Side-chain changes in a nanobody against a glutaredoxin domain

A lone tryptophan is the most distinctive residue of this site on a glutaredoxin domain-containing protein from Actinomycetota. It sits on a strand, close to an alanine-rich helix.

Target sequence: MAGEIVVYTRPGCPFCFMLRRGLRKRKIRFTEVNIWEDPAAAAAVRAVADGNETVPTVHVAGQWLVNPKAAKVAELAAA

Starting nanobody: EVQLVESGGGVVQPGGSLRLSCVASRIIFELELVAWYRQTPGNQRDWLATIISNGRTDYADSVKGRFTVSRDNAKNTVYLQMNSLRPEDTALYYCRDHIYDYWGQGTLVTVSS

Co-folded model of the target and the binder:
Amino acid sequence: MAGEIVVYTRPGCPFCFMLRRGLRKRKIRFTEVNIWEDPAAAAAVRAVADGNETVPTVHVAGQWLVNPKAAKVAELAAA
Amino acid sequence: EVQLVESGGGVVQPGGSLRLSCVASRIIFELELVAWYRQTPGNQRDWLATIISNGRTDYADSVKGRFTVSRDNAKNTVYLQMNSLRPEDTALYYCRDHIYDYWGQGTLVTVSS
């Protein structure tokens, strides 16, 4: 199988809501991880976002995207 | 099915060093995001360190400066170098692939005189 799509979020994140909605409209399956409840996930986000816990952050097709639009995630998922 | 296999655990004296390894059971499975955890009896698994495929790392404060996580992409292996070990580092050590949520079975580290 190609890699899973993982979306890193936190409670109360408006951009996370927008991204989630955009991905669902495109019928893209993904796993969501709450970084406030998963220290290893928070560390991964910090590692790709220059030390910040910037969400949403997405892993798709071996690539890390910080605060992407759903269209970009969809583009990489289709590749 | 993919399994992660930890190895390198054992018994060491305080101040000693060990290097743990974590390898995916299938050669073509690439480890994109691996974290190390440890667990003592009666407690939850504690996060220790994370490494992603680009080599970036982060550590829990409790092990920063003593533990180093690294990877060898050619061997599809992630390592945890543990230096200056203390009795409180005695635990069962696990690696976890955070993309697919796979866990290893654990490798035991005992630090005692």

Every structure and every effect on binding described here was computed from a predicted interface, and none was measured. Residues are numbered sequentially along each chain, without an antibody numbering scheme. Each round changed the baseline, meaning the best binder so far.

Round 1. Valine in place of Asp58 (CDR2), with tyrosine in place of His98 (CDR3), was predicted to be harmful. Asp58 had formed a salt bridge with target Arg46, and His98 had rested on target Ala41. The variant had no reliable pose, perhaps because valine cannot pair with a charge or because tyrosine needs more room.

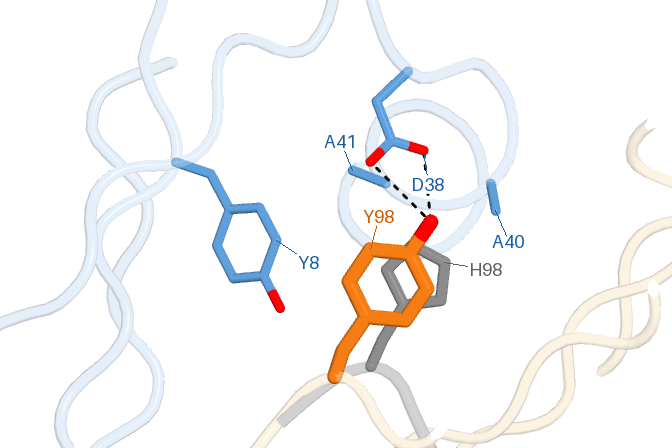
Tyrosine in place of His98 near target Asp38 and Ala41, with the old side chain gray, the new one orange and target residues blue. Dashes in these pictures mark polar contacts in a single prediction; the text counts only contacts that most of the models share.

Round 2. Arginine in place of Leu33 (CDR1) and phenylalanine in place of Tyr100 (CDR3) gave a predicted loss. Leu33 had lain against target Ala44 and Trp64, and Tyr100 against target Glu4. The binder's position became uncertain; a nonpolar patch plausibly suits leucine better than a long, charged side chain.

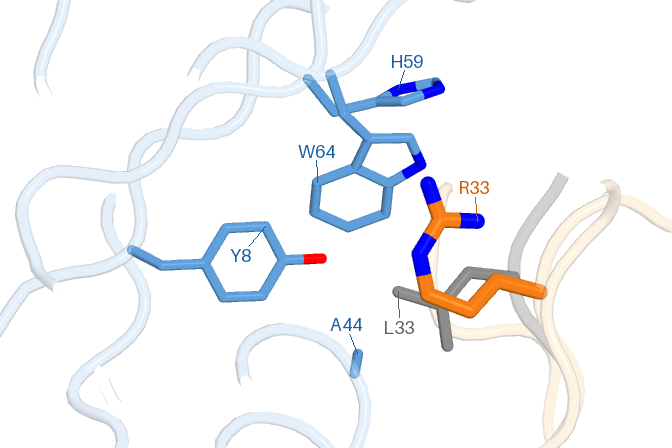
Arginine in place of Leu33, with target Ala44, His59 and Trp64.

Round 3. Tryptophan in place of Thr50 (CDR2), tyrosine in place of Arg96 and glutamine in place of Ile99 (both CDR3) were together predicted to be harmful. Thr50 had touched target Ala43 and Ala44, Arg96 had paired with target Asp38, and Ile99 had covered target Glu4, Val6 and His59. No dependable pose emerged to separate the effects of added bulk, lost charge and added polarity.

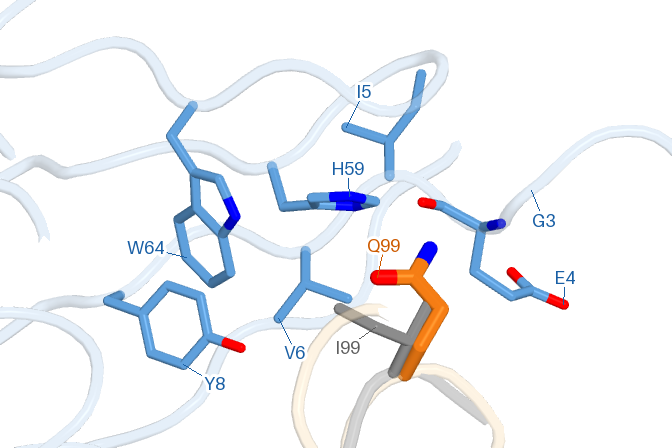
Glutamine in place of Ile99, overlaid on the earlier pose near target Glu4, Val6 and His59.

Round 4. Phenylalanine in place of Arg56 (CDR2) and leucine in place of Arg96 produced a predicted loss. Arg56 had hydrogen-bonded to the backbone of target Ala47. Neither new side chain could supply that bond or the salt bridge to target Asp38, and the complex was not modelled with confidence.

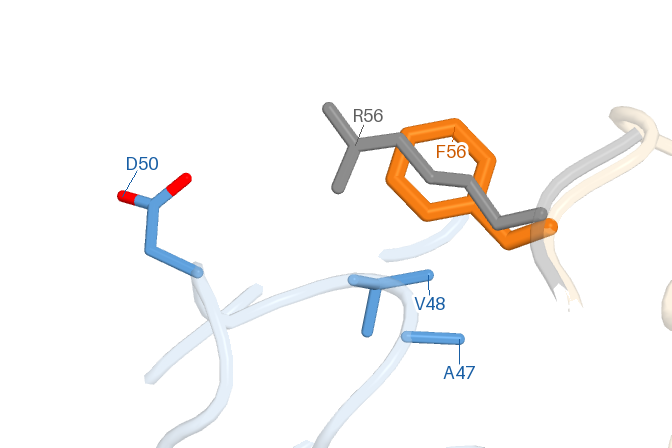
Phenylalanine in place of Arg56, with target Ala47, Val48 and Asp50.

Round 5. Serine in place of Glu32 (CDR1) was predicted to be helpful. Glutamate had only leaned on target His59, whereas serine also hydrogen-bonded to it, suggesting that a short hydroxyl side chain fitted better. Although binder His98 lost touch with target Ala41, the variant became the baseline.

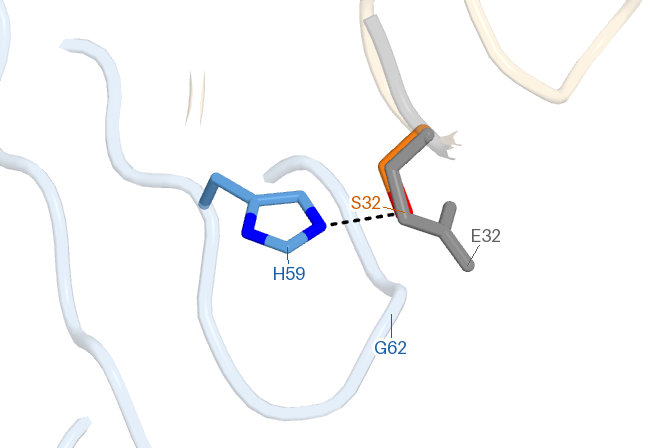
Serine in place of Glu32, with target His59 and Gly62.

Round 6. Tyrosine in place of both Ser32 and Thr50, with threonine in place of Ile99, brought a large predicted loss. Rings replaced small residues that had met target His59 and the helix alanines, while position 99 offered less nonpolar surface to target Val6 and Trp64. Crowding was one possible cause, but the pose was too uncertain to tell.

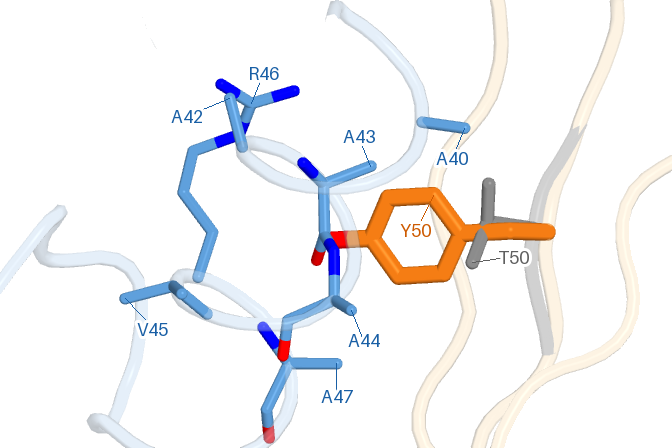
Tyrosine in place of Thr50, overlaid on the earlier pose near target Ala40, Ala43 and Ala44.

Round 7. Alanine in place of Thr57 (CDR2) and leucine in place of Arg96 were predicted to be very harmful. Thr57 had no lasting target contact, and Arg96 by now only grazed target Asp38. These contacts did not explain why the variant lacked a trustworthy pose.

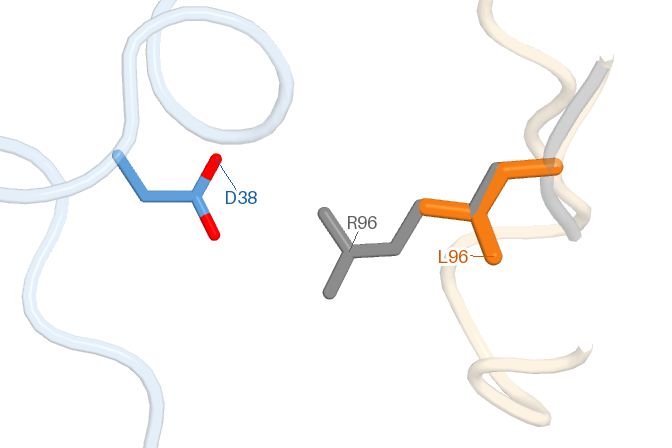
Leucine in place of Arg96, overlaid on the earlier pose beside target Asp38.

Round 8. Isoleucine in place of Arg26 (CDR1) and methionine in place of Ile52 (CDR2) led to a large predicted loss. Arg26 had merely brushed target Met1, but Ile52 had nestled among target Ala44, Ala47, Val48 and Trp64. The binder could not be placed reliably; flexible methionine may have filled that space less well than branched isoleucine.

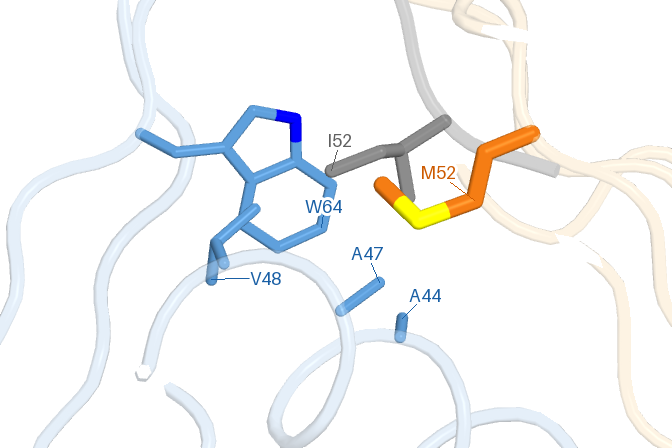
Methionine in place of Ile52, with target Ala44, Ala47, Val48 and Trp64.

Round 9. Phenylalanine in place of Leu33, with leucine in place of His98, was predicted to be strongly harmful. In this baseline His98 hydrogen-bonded to target Asp38, which a leucine side chain cannot do. The ring at position 33 may also have fitted poorly between target Ala44 and Trp64, though no firm pose showed this.

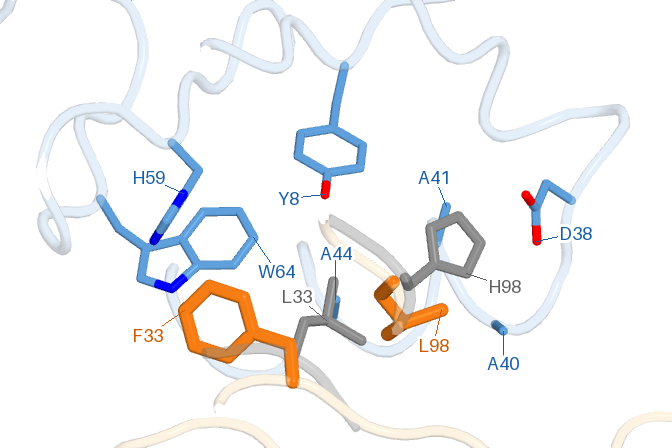
Leucine in place of His98 and phenylalanine in place of Leu33, with target Asp38, Ala44 and Trp64.

Round 10. Serine in place of Phe29 (CDR1) and lysine in place of Arg56 yielded a predicted gain, and both were kept. Phe29 had scarcely reached target Met1, and serine made no steady contact. Lysine still lay on target Ala47 but lacked arginine's bond to its backbone and salt bridge to target Asp50. Binder Ile52 also left target Trp64, so the contacts did not account for the gain.

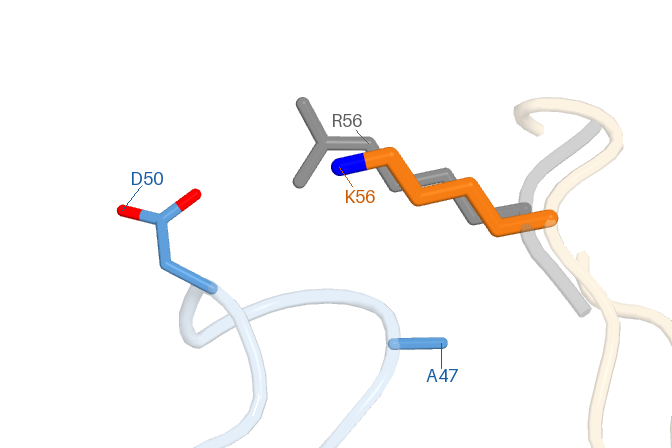
Lysine in place of Arg56, with target Ala47 and Asp50.

Round 11. Glutamate in place of Ser32, leucine in place of His98 and tyrosine in place of Ile99 gave a large predicted loss. They removed the side chains that had hydrogen-bonded to target His59 and Asp38, and put a ring where isoleucine had met target Val6, His59 and Trp64. Any of these could have left the pose unresolved.

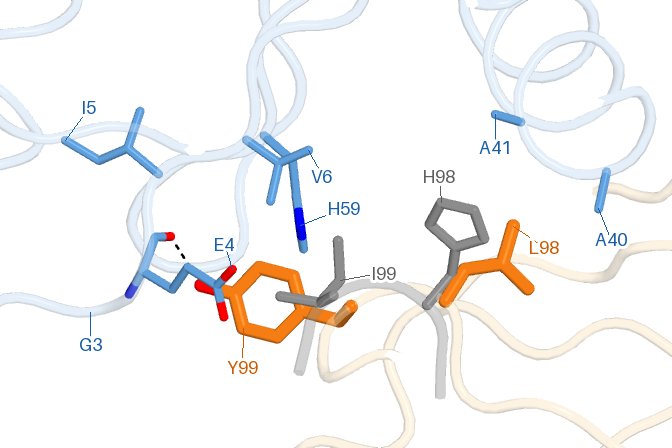
Tyrosine in place of Ile99 and leucine in place of His98, with target Val6, Ala41 and His59.

Round 12. Asparagine in place of Leu31 (CDR1) and proline in place of Ile99 were predicted to be harmful. Leu31 had made no steady contact, and asparagine only skimmed target His59. Proline kept target Val6 and reached Thr31, but gave up His59 and Trp64. Binder Thr50 gained a bond to the backbone of target Ala40, yet binder Ser32 lost its bond to target His59 and binder Leu33 slipped off target Trp64, which may have cost more.

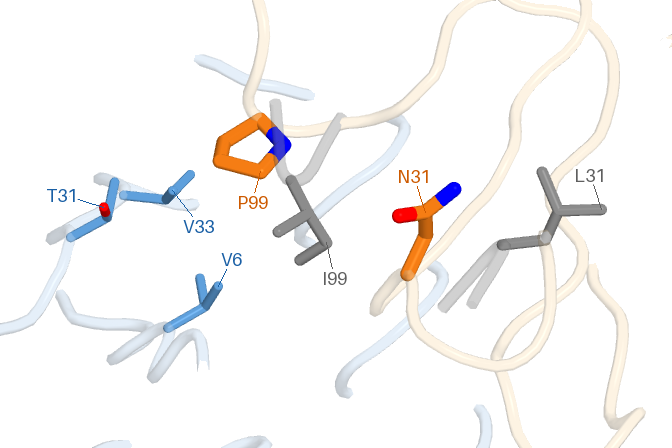
Proline in place of Ile99 near target Val6, Thr31 and Val33, with the old binder overlaid on the new pose.

Round 13. Leucine in place of Lys56 and phenylalanine in place of His98 resulted in a large predicted loss. Lys56 had rested on target Ala47, while His98 had touched target Val33 and bonded to Asp38. The pose became unreliable, possibly because phenylalanine offers a ring without histidine's hydrogen-bonding nitrogens.

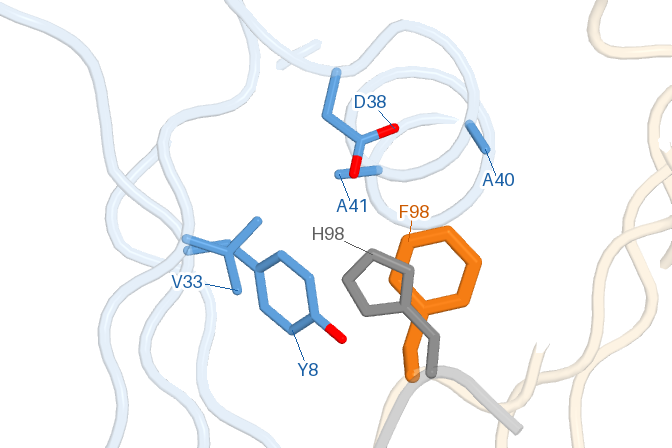
Phenylalanine in place of His98, with target Val33, Asp38 and Ala41.

Round 14. Asparagine in place of Leu31, serine in place of Gly55 (CDR2) and proline in place of Ile99 were predicted to be helpful, and formed the new baseline. Unlike leucine, Asn31 engaged the target, bonding to the Gly62 backbone and, through its own backbone, to Trp64. Pro99 retained target Val6, binder Thr50 bonded to the target Ala40 backbone, and binder Ile52 traded target Ala47 for Trp64. Binder Ser32 left target His59. Only Ser55 distinguished this variant from round 12; having no steady target contact, it may have acted through loop shape.

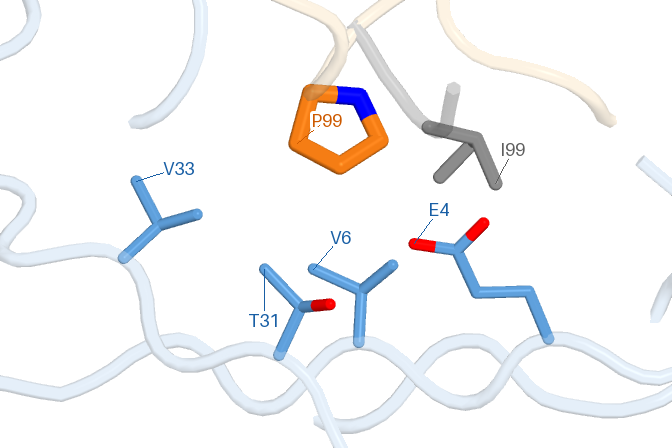
Proline in place of Ile99 near target Glu4, Val6 and Val33, with the old binder overlaid on the new pose.

Round 15. Leucine in place of Lys56 and lysine in place of Tyr100 gave a predicted gain and were carried forward. Lys56 had come to sit only loosely by target Ala47 and Val48, whereas leucine settled against Ala47, a plausible match of nonpolar surfaces. Lys100, like tyrosine, hardly met target Glu4. Neither change was tested alone.

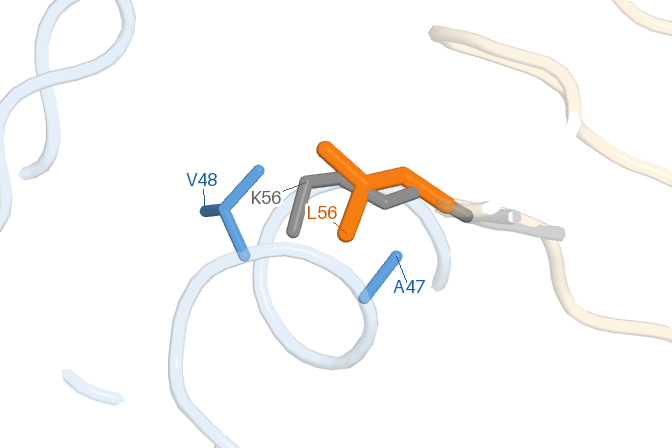
Leucine in place of Lys56, with target Ala47 and Val48.

Round 16. Valine in place of Leu33 was predicted to be harmful. Leucine had spanned target Tyr8, Ala44 and Trp64, but valine, apparently too short, reached only Trp64. Binder Asn31 lost its bonds to target Gly62 and Trp64. At target Asp38, a salt bridge from binder Arg96 replaced the hydrogen bond from binder His98 without offsetting the loss.

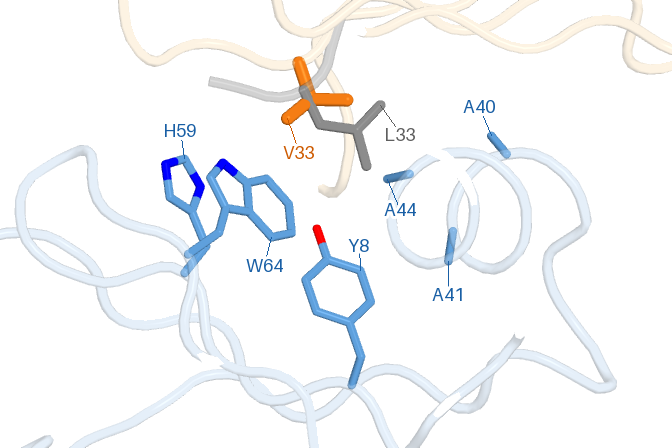
Valine in place of Leu33, with target Tyr8, Ala44 and Trp64.

Round 17. Phenylalanine in place of Leu33 and valine in place of Leu56 caused a large predicted loss. Both were nonpolar, but the first added bulk among target Tyr8, Ala44 and Trp64, and the second shortened the reach toward target Ala47. No convincing pose remained, suggesting that shape mattered too.

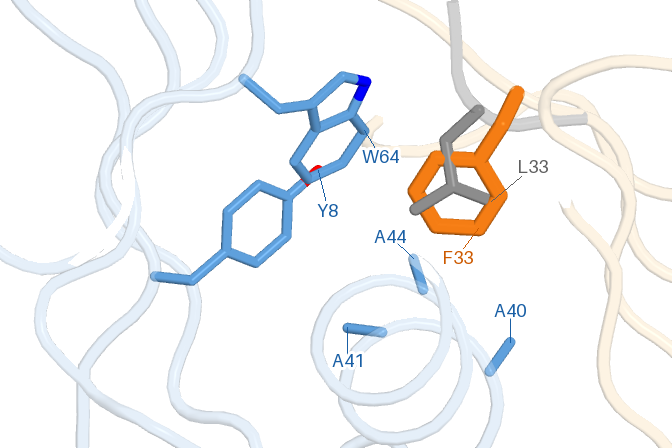
Phenylalanine in place of Leu33, with target Tyr8, Ala44 and Trp64.

Round 18. Phenylalanine in place of Asn31, isoleucine in place of Leu33 and tyrosine in place of His98 were predicted to be very harmful. The changes removed the amide that had bonded to target Gly62, shifted the branch point beside target Trp64 and enlarged the ring at target Asp38. With the pose in doubt, their effects could not be separated.

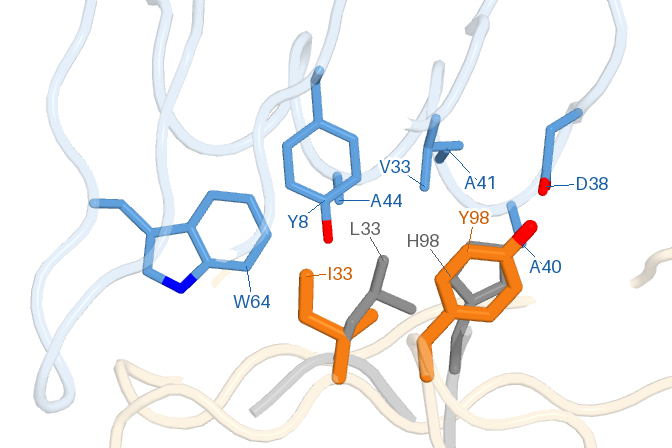
Tyrosine in place of His98 and isoleucine in place of Leu33, overlaid on the earlier pose near target Tyr8, Asp38 and Trp64.

The best design came from round 15, carrying Ser29, Asn31, Ser32, Ser55, Leu56, Pro99 and Lys100. Its interface was modelled confidently and was predicted to be far better than the starting one.

Final nanobody: EVQLVESGGGVVQPGGSLRLSCVASRIISENSLVAWYRQTPGNQRDWLATIISNSLTDYADSVKGRFTVSRDNAKNTVYLQMNSLRPEDTALYYCRDHPKDYWGQGTLVTVSS

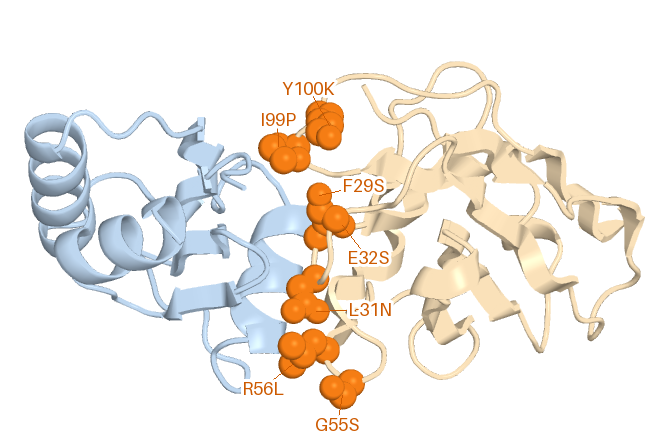
The final complex, with the target pale blue, the binder pale orange and side chains that differ from the start as orange spheres.

Overall, the predictions favored a closely fitted nonpolar center. Binder Leu33 spanned target Tyr8, Ala44 and Trp64, with binder Ile52 alongside. Binder Leu56, Thr50 and the untested framework Trp47 covered the target's alanine-rich helix, and binder Pro99 met target Val6 and Val33. Around this center they favored polar partners: binder Asn31 for the target's Gly62 backbone, binder His98 for target Asp38 and binder Asp58 for target Arg46. Asn31 and Pro99 were favored only when Ser55 accompanied them.

The predictions argued most directly against shortening binder Leu33. Every variant that otherwise replaced it, replaced His98 or Arg96, or put a large ring at binder position 50 also fared worse, although those changes always came with others.